Antibody Fv variants against a bacterial DUF4279 domain-containing protein

Target, the DUF4279 domain-containing protein: MRPVPATTTFLNLDLEIRSPHQLSGLVRALAPGAFALHEEPHFACLELSSWPTCVEPALMDFVGLIHALPEGARAAWDGCTQRRFDIGIQAGPEPASCVFKVPDVVVRQLASVGAELAFTVYAPEVTAR

Starting Fv: VH: QVQLQESGPGLVKPSETLSLTCTVSGFSVSGADLHWVRQAPGKGLEWLGVITRSGDTTYNTPFTSRLTISVDTSKNQFSLKLSSVTAADTAVYYCARYMVHQLDHWGQGTLVTVSS VL: EIVLTQSPDFQSVTPKEKVTITCRASQSVSNVLHWYQQKPDQSPKLLIKHASRLMSGIPSRFSGSGSGTDFTLTINSLEAEDAATYYCQQLFSYPLTFGQGTKLEIK

A model of the two together, with the target as the first chain:
Amino acid sequence: MRPVPATTTFLNLDLEIRSPHQLSGLVRALAPGAFALHEEPHFACLELSSWPTCVEPALMDFVGLIHALPEGARAAWDGCTQRRFDIGIQAGPEPASCVFKVPDVVVRQLASVGAELAFTVYAPEVTAR
Amino acid sequence: QVQLQESGPGLVKPSETLSLTCTVSGFSVSGADLHWVRQAPGKGLEWLGVITRSGDTTYNTPFTSRLTISVDTSKNQFSLKLSSVTAADTAVYYCARYMVHQLDHWGQGTLVTVSS
Amino acid sequence: EIVLTQSPDFQSVTPKEKVTITCRASQSVSNVLHWYQQKPDQSPKLLIKHASRLMSGIPSRFSGSGSGTDFTLTINSLEAEDAATYYCQQLFSYPLTFGQGTKLEIK
């Protein structure tokens, strides 16, 4: 039985943060809108609780959580040495090309919270034989 | 076509160093976090440590003085060295890849017996 | 270190029956709890990630639930091929830890 060919798909948006200071307060302050996938005292990886299906709304929602942080948690965010949004994409054989837009207003919003943007694109998986 | 394969001696004498290599294909060792896990005969799974794509290592506490995980990007391999072994280190050793928030691919495992 | 405690350690079950395996974490792991199946002489196979997300190619009779500290793997109609040892694993923080395992056998 042959599987249906996968299409290029947005998987999710991950927020990766690093800080010389303890991150537990910041991680808690981002809940319940975001939850940790991995948490160490000085590193955490979070995703949105809403399970977004599109890059643009995902970025805007996450930046919105950052803007809504109370003063102390916002200071913890500002003190991070890494603030990275990572867009996960599973490449497939179809379509021949696929566009994931980050409009200028979203780019400005990322800059306003001091965040960098990364793309992790996973190579297509093919069925053996 | 992601594959991981452990290799190394199946028998190691007590007090010597256990040395294993994981050869990977279908991806670059520099593109993923790489883990070692072991399983003593009839026992459960035990995490040993990780080397991240940036080269940082984290080892499980009991192994911090004896364990080294390293990568050789030119051979697309990563390795484990465990010094001063005893019979308690007899186990099947697995290498595994971390991608998309899980250990998504595991090697077949290799049995290492520590015996005189 | 986050300790994962599974229950039961062993169960002998009749085909077609429902099987429930539990995993309790010593502290919250959010939903970052995975379930593996391991058959003799094989490496572990990921069944469920993030407590409830069934991996591609895994039969729908498997399901998972829970968050925080209490998690459940359910096999709704056991098949003979499901005889294996099942492990929960947290990937929330280092050191990564596994439950002690639950061995299922067919009666």

Antibody residues carry the prefix H: (heavy) or L: (light) and are numbered sequentially along each chain; target residues have no prefix. Initially, the light-chain complementarity-determining regions (CDRs) meet the target's Ala36 to Glu40 segment, mostly β-strand, and Trp51 in a loop. CDR-H3 lies against Tyr122 and Leu37 and hydrogen-bonds to Asp14. All structures and binding effects are model predictions, and experiments might show otherwise. Each mutant is built from and compared with the working design, the best so far, which begins as the starting Fv.

(1) L:His50→Ser/L:Leu91→Met alters a CDR-L2 ring that rests on Leu37 and a CDR-L3 residue whose backbone hydrogen-bonds to His38. Predicted binding is reduced, and the starting Fv is retained. The mutant cannot be placed reliably on the target. Serine may be too short to cover Leu37, although the methionine could also be responsible.

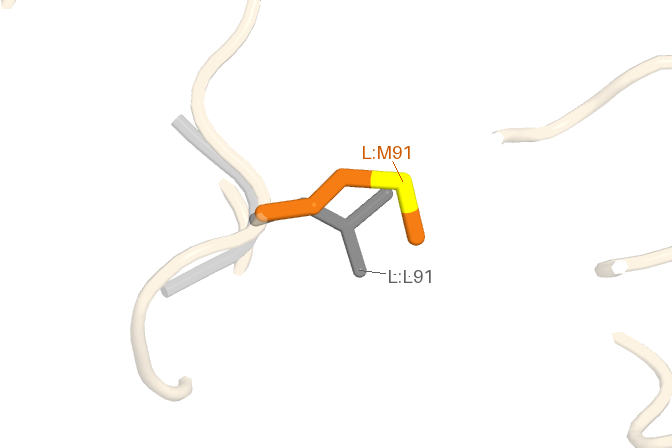
L:Leu91→Met, with no target residue near enough to draw; close-ups show old side chains in gray, new ones in orange and target residues in blue. Here and below, any dashes link polar atoms that lie close in one sampled model; the text follows the consensus of the predictions, so the two can differ.

(2) L:Phe92→Ser/L:Tyr94→Arg replaces two CDR-L3 aromatics. L:Phe92 contacts Ala36 and Glu39, with its backbone bonded to His38 and Glu39, while L:Tyr94 contacts His38 and Glu40. The mutant has reduced predicted binding and is set aside. No dependable binding geometry emerges, perhaps because removing both rings leaves too little packing along this segment.

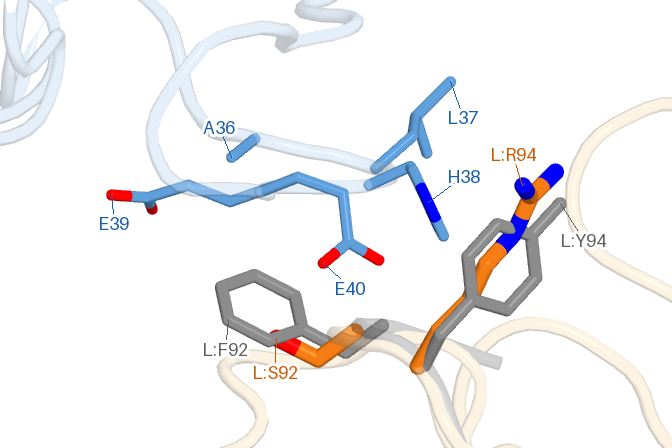
L:Phe92→Ser/L:Tyr94→Arg overlaid on the working design's pose, with target residues Ala36 to Glu40.

(3) L:Leu91→Ile/L:Phe92→Lys changes the two residues whose backbones bond to His38, the second of which also lies against Ala36 and Glu39. Predicted binding is improved, and this becomes the working design. The backbone hydrogen bonds persist, and L:Lys92 still packs against Ala36 but no longer against Glu39. These contacts do not explain the gain.

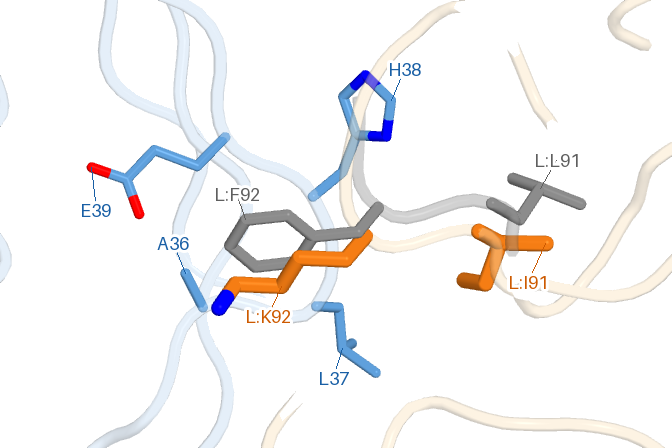
L:Leu91→Ile/L:Phe92→Lys beside target Ala36, Leu37, His38 and Glu39.

(4) H:Asp104→Thr/L:Ser93→Asp involves a CDR-H3 aspartate with no persistent target contact and a CDR-L3 serine that grazes His38, Glu39 and Glu40. Predicted binding is greatly reduced, so neither change is kept. The modelled complex is uncertain, but a new carboxylate near two target glutamates could plausibly be repelled.

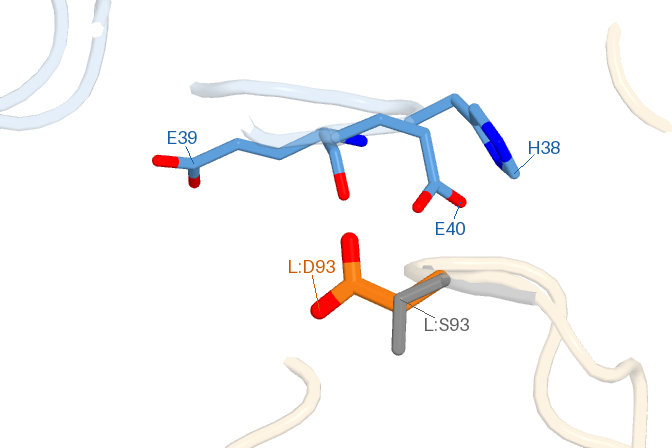
L:Ser93→Asp superimposed on the working design's pose, near target His38, Glu39 and Glu40.

(5) L:Leu33→Phe/L:Ser93→Asp pairs the same serine change with one at a CDR-L1 leucine that has no consistent contact with the target. Again predicted binding is greatly reduced, and the working design stands. There is no trustworthy placement to inspect. The similar result with two different partners points toward L:Asp93 and charge repulsion, though that change is never tested alone.

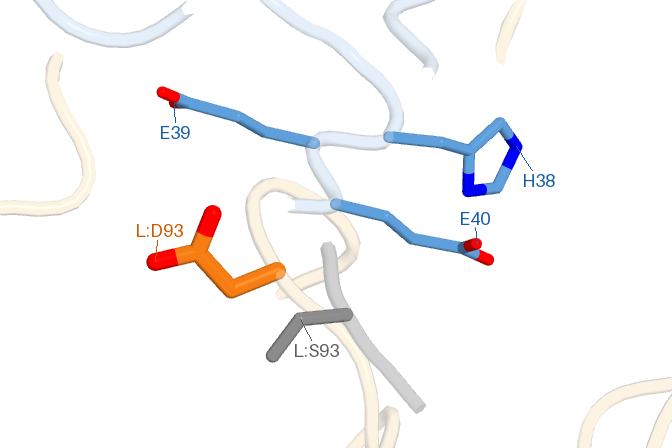
L:Ser93→Asp with target His38, Glu39 and Glu40.

(6) L:Asn31→Arg/L:Lys92→Phe changes a CDR-L1 asparagine that brushes Phe35 and Trp51, along with the lysine resting on Ala36. The pair gives greatly improved predicted binding and is carried forward. L:Arg31 lies against Phe35, and L:Phe92 spans Ala36, Leu37, His38 and Glu39, keeping its backbone bond to His38. The Fv also shifts: H:Gln1 and H:Gly26 form main-chain hydrogen bonds with Val126, and H:Val2 meets Glu125. Meanwhile L:Ile91 loses its bond to His38, and L:Tyr94 gives up its His38 packing and Glu40 bond. The flat guanidinium and phenyl groups probably cover the strand more fully, but their effects cannot be separated from each other or from the shift.

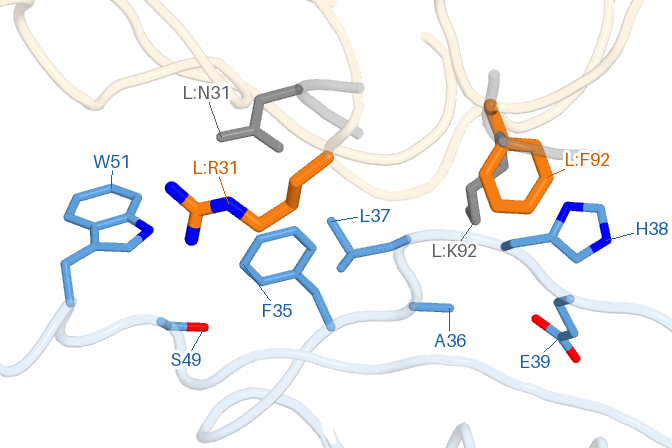
L:Asn31→Arg/L:Lys92→Phe with target Phe35 to Glu39, Ser49 and Trp51.

(7) H:Met99→Phe/H:Gln102→Pro lies within CDR-H3, where the methionine leans on Tyr122 and the glutamine makes no lasting contact. With predicted binding greatly reduced, the mutant is dropped. Its position on the target is unresolved. A rigid ring may fit less well than flexible methionine, or proline may distort the loop.

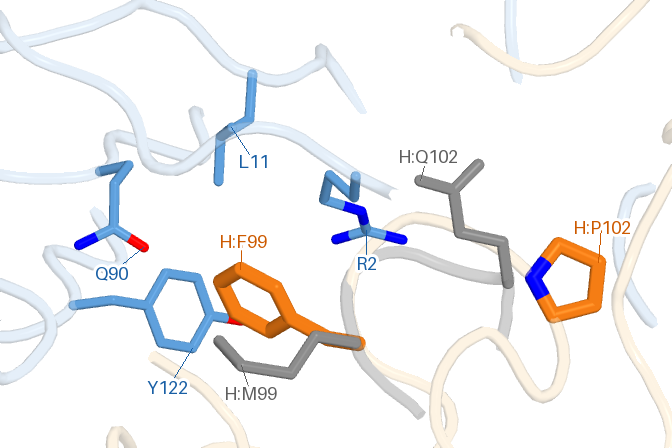
H:Met99→Phe/H:Gln102→Pro with target Arg2, Leu11, Gln90 and Tyr122.

(8) H:Val100→Pro/L:Arg31→Asn replaces a CDR-H3 valine touching Leu11 and Tyr122, and the arginine on Phe35. Predicted binding is sharply reduced, and both changes are discarded. H:Pro100 reaches only Tyr122, and L:Asn31 merely skims Phe35 and Trp51. The Fv moves, regaining some CDR-L3 contacts but losing the bonds from H:Gly26 to Val126 and L:Ser30 to Ala36. This partial reversal of mutant 6 suggests that L:Arg31 helps set the orientation, although proline may contribute to the loss.

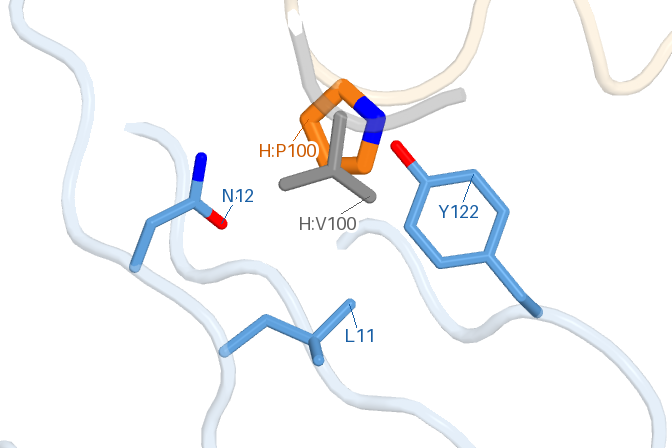
H:Val100→Pro beside target Leu11, Asn12 and Tyr122.

(9) L:Arg31→Gln/L:Ile91→Leu changes the arginine on Phe35 and an isoleucine in marginal contact with Leu37. The result is greatly reduced predicted binding, and the working design stays. Both new residues keep those contacts, while H:Val100 parts from Leu11. The contacts say little about so large an effect; arginine's charge or reach may matter.

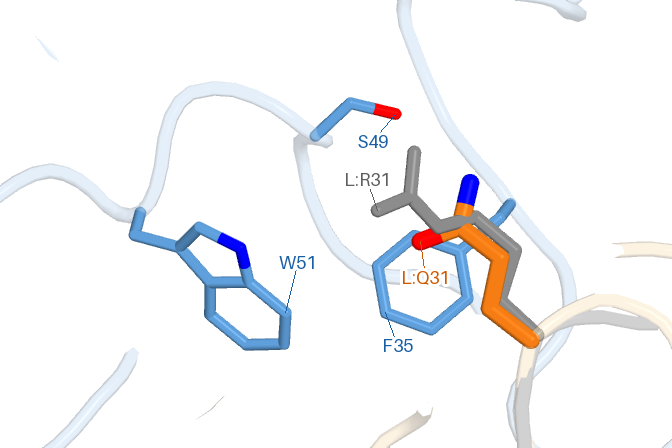
L:Arg31→Gln with target Phe35, Ser49 and Trp51.

(10) H:Gly26→Asp/L:Phe92→Met alters the CDR-H1 glycine bonded to Val126 and the ring spanning Ala36 to Glu39. Predicted binding is strongly reduced, and neither is adopted. H:Asp26 makes no stable contact, and H:Gln1 also releases Val126. L:Met92 packs against Ala36 alone, though its backbone bonds to His38 and Glu39. Elsewhere, contacts with Trp51 appear, while the L:Ser30 bond and H:Val100's contact with Leu11 disappear. Thinner strand coverage and a looser hold on Val126 could each be costly.

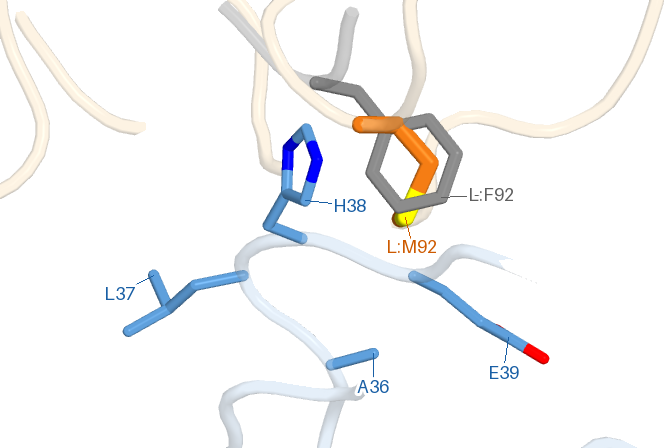
L:Phe92→Met beside target Ala36, Leu37, His38 and Glu39.

(11) H:Arg97→Lys/L:Ser30→Val changes a CDR-H3 arginine salt-bridged to Glu125 and a CDR-L1 serine that touches Ala36 and hydrogen-bonds to its backbone. This mutant shows greatly reduced predicted binding and is not kept. No reliable complex is obtained. Valine lacks serine's hydroxyl, and lysine keeps arginine's charge without its hydrogen-bonding geometry, so either polar link may suffer.

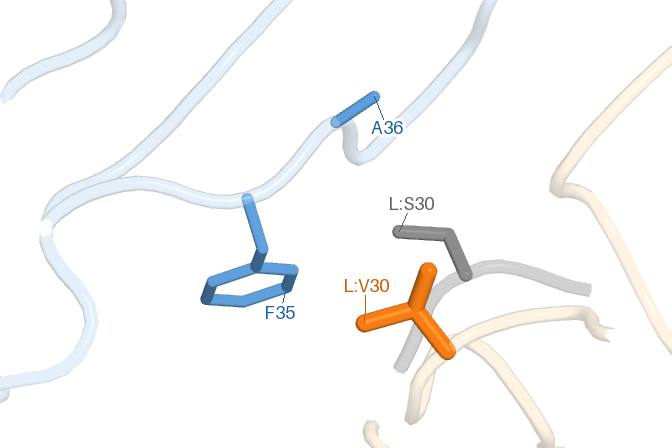
L:Ser30→Val next to target Phe35 and Ala36.

(12) H:Val100→Trp/L:Arg53→Tyr replaces the valine on Leu11 and Tyr122 and a CDR-L2 arginine lying against Trp51. Predicted binding is greatly reduced, leaving the working design in place. The new contacts cannot be assigned with confidence. Tryptophan may be too bulky for the valine's space, and tyrosine gives up a possible cation–π attraction to Trp51.

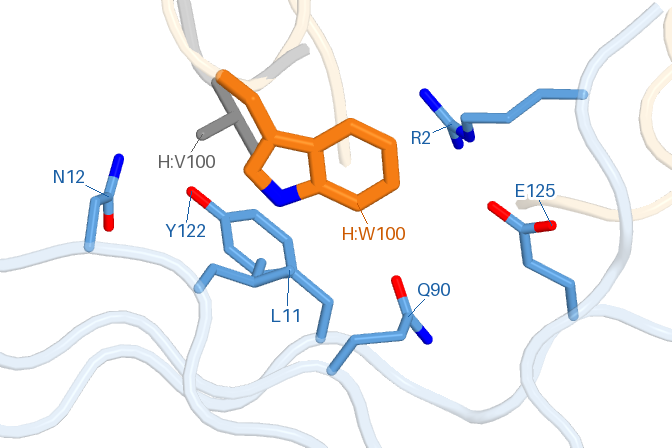
H:Val100→Trp among target Arg2, Leu11, Asn12, Gln90, Tyr122 and Glu125.

(13) H:His101→Asn/L:Arg53→Trp changes the arginine on Trp51 together with a CDR-H3 histidine that hydrogen-bonds to Asp14 and sits against Asp14 and Leu37. Predicted binding is sharply reduced, and the pair is discarded. The binding mode is uncertain. Asparagine can form hydrogen bonds but probably cannot match the ring's reach and packing; losing the arginine may also count.

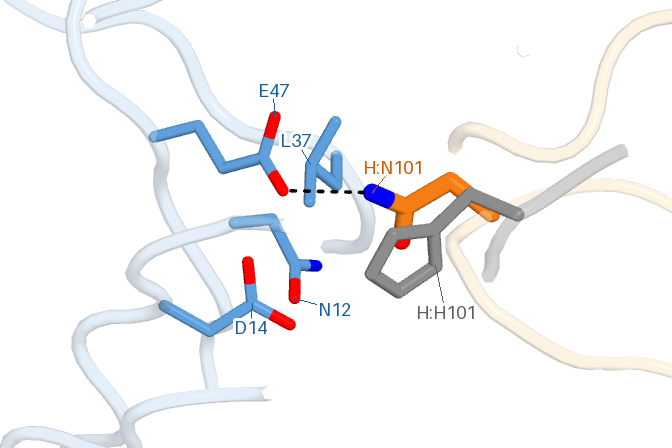
H:His101→Asn with target Asn12, Asp14, Leu37 and Glu47.

(14) H:Val100→Asn/L:Arg53→Leu again alters the valine contacting Leu11 and Tyr122 and the arginine contacting Trp51. Predicted binding is reduced, so the working design is retained. H:Asn100 keeps Tyr122 and trades Leu11 for a hydrogen bond to Asn12, while L:Leu53 still meets Trp51. L:Arg31 gains contacts with Ser49 and Trp51, but H:Gly26 releases Val126, packing on Ala36 and His38 thins, and H:Asp104 approaches the similarly charged Glu125. The added hydrogen bonds apparently do not offset these costs.

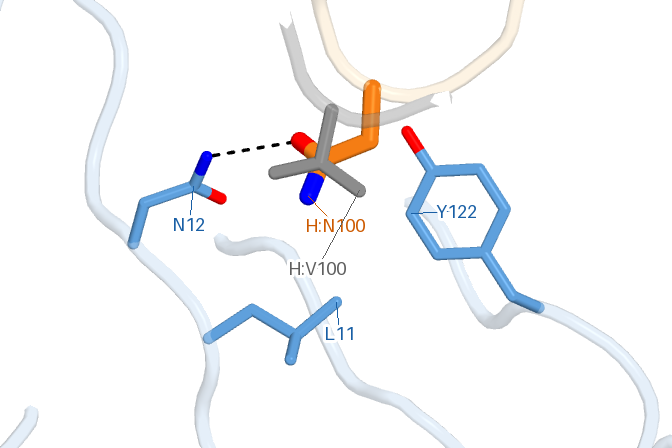
H:Val100→Asn beside target Leu11, Asn12 and Tyr122.

(15) L:Ile91→Leu/L:Leu96→Trp changes two CDR-L3 residues, the first grazing Leu37 and the second lacking any regular target contact. Predicted binding is improved, and both changes enter the working design. Neither adds a contact, and L:Phe92 loses its backbone bond to His38, so the interface offers no explanation. Tryptophan might support the loops from within the Fv, but this is conjecture.

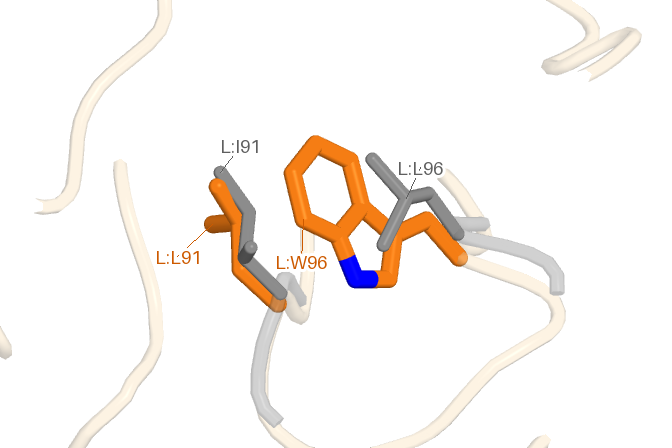
L:Ile91→Leu/L:Leu96→Trp, with no target residue near enough to draw.

Mutant 15 is the best design overall, with a confidently modelled interface and greatly improved predicted binding relative to the start. Because L:Leu91 and L:Phe92 have returned to their starting identities, its net changes are L:Asn31→Arg/L:Leu96→Trp.

Final Fv: VH: QVQLQESGPGLVKPSETLSLTCTVSGFSVSGADLHWVRQAPGKGLEWLGVITRSGDTTYNTPFTSRLTISVDTSKNQFSLKLSSVTAADTAVYYCARYMVHQLDHWGQGTLVTVSS VL: EIVLTQSPDFQSVTPKEKVTITCRASQSVSRVLHWYQQKPDQSPKLLIKHASRLMSGIPSRFSGSGSGTDFTLTINSLEAEDAATYYCQQLFSYPWTFGQGTKLEIK

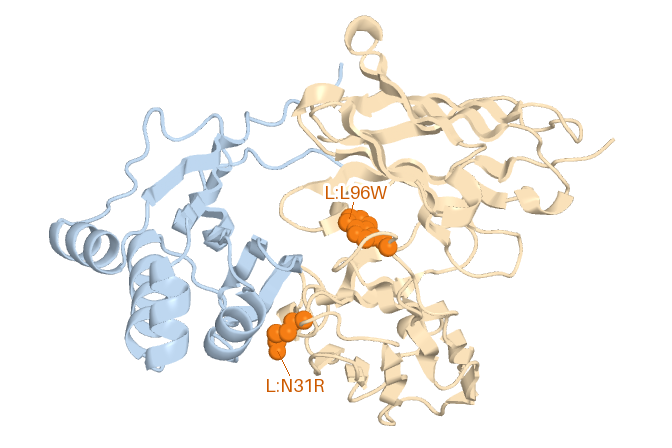
The final complex, with the target pale blue, the Fv pale orange and side chains that differ from the start as orange spheres.

Against this target, the predictions favor broad coverage of the Phe35 to Glu39 strand. L:Arg31 supplies a long cationic side chain on Phe35, L:Val32 and L:His50 cover Phe35 and Leu37, and the small hydroxyl side chain of L:Ser30 bonds to the Ala36 backbone. The aromatic L:Phe92 covers the most strand, although lysine there appears in one improved mutant. L:Arg53 rests on Trp51, and L:Trp96 with L:Leu91 is favored despite little direct contact.

On the heavy chain, the predictions favor flexible, nonpolar H:Met99 on Tyr122 and compact H:Val100 against Leu11 and Tyr122. The polar ring of H:His101 bonds to Asp14 and Glu47, and H:Arg97 pairs with Glu125, which H:Val2 also touches.

The models disfavor an acid in place of L:Ser93, shorter neutral replacements for L:Arg31, uncharged replacements for L:Arg53, and proline or added aromatic bulk at the tested CDR-H3 positions. Every mutant carries two changes, so each preference at a single position remains an inference.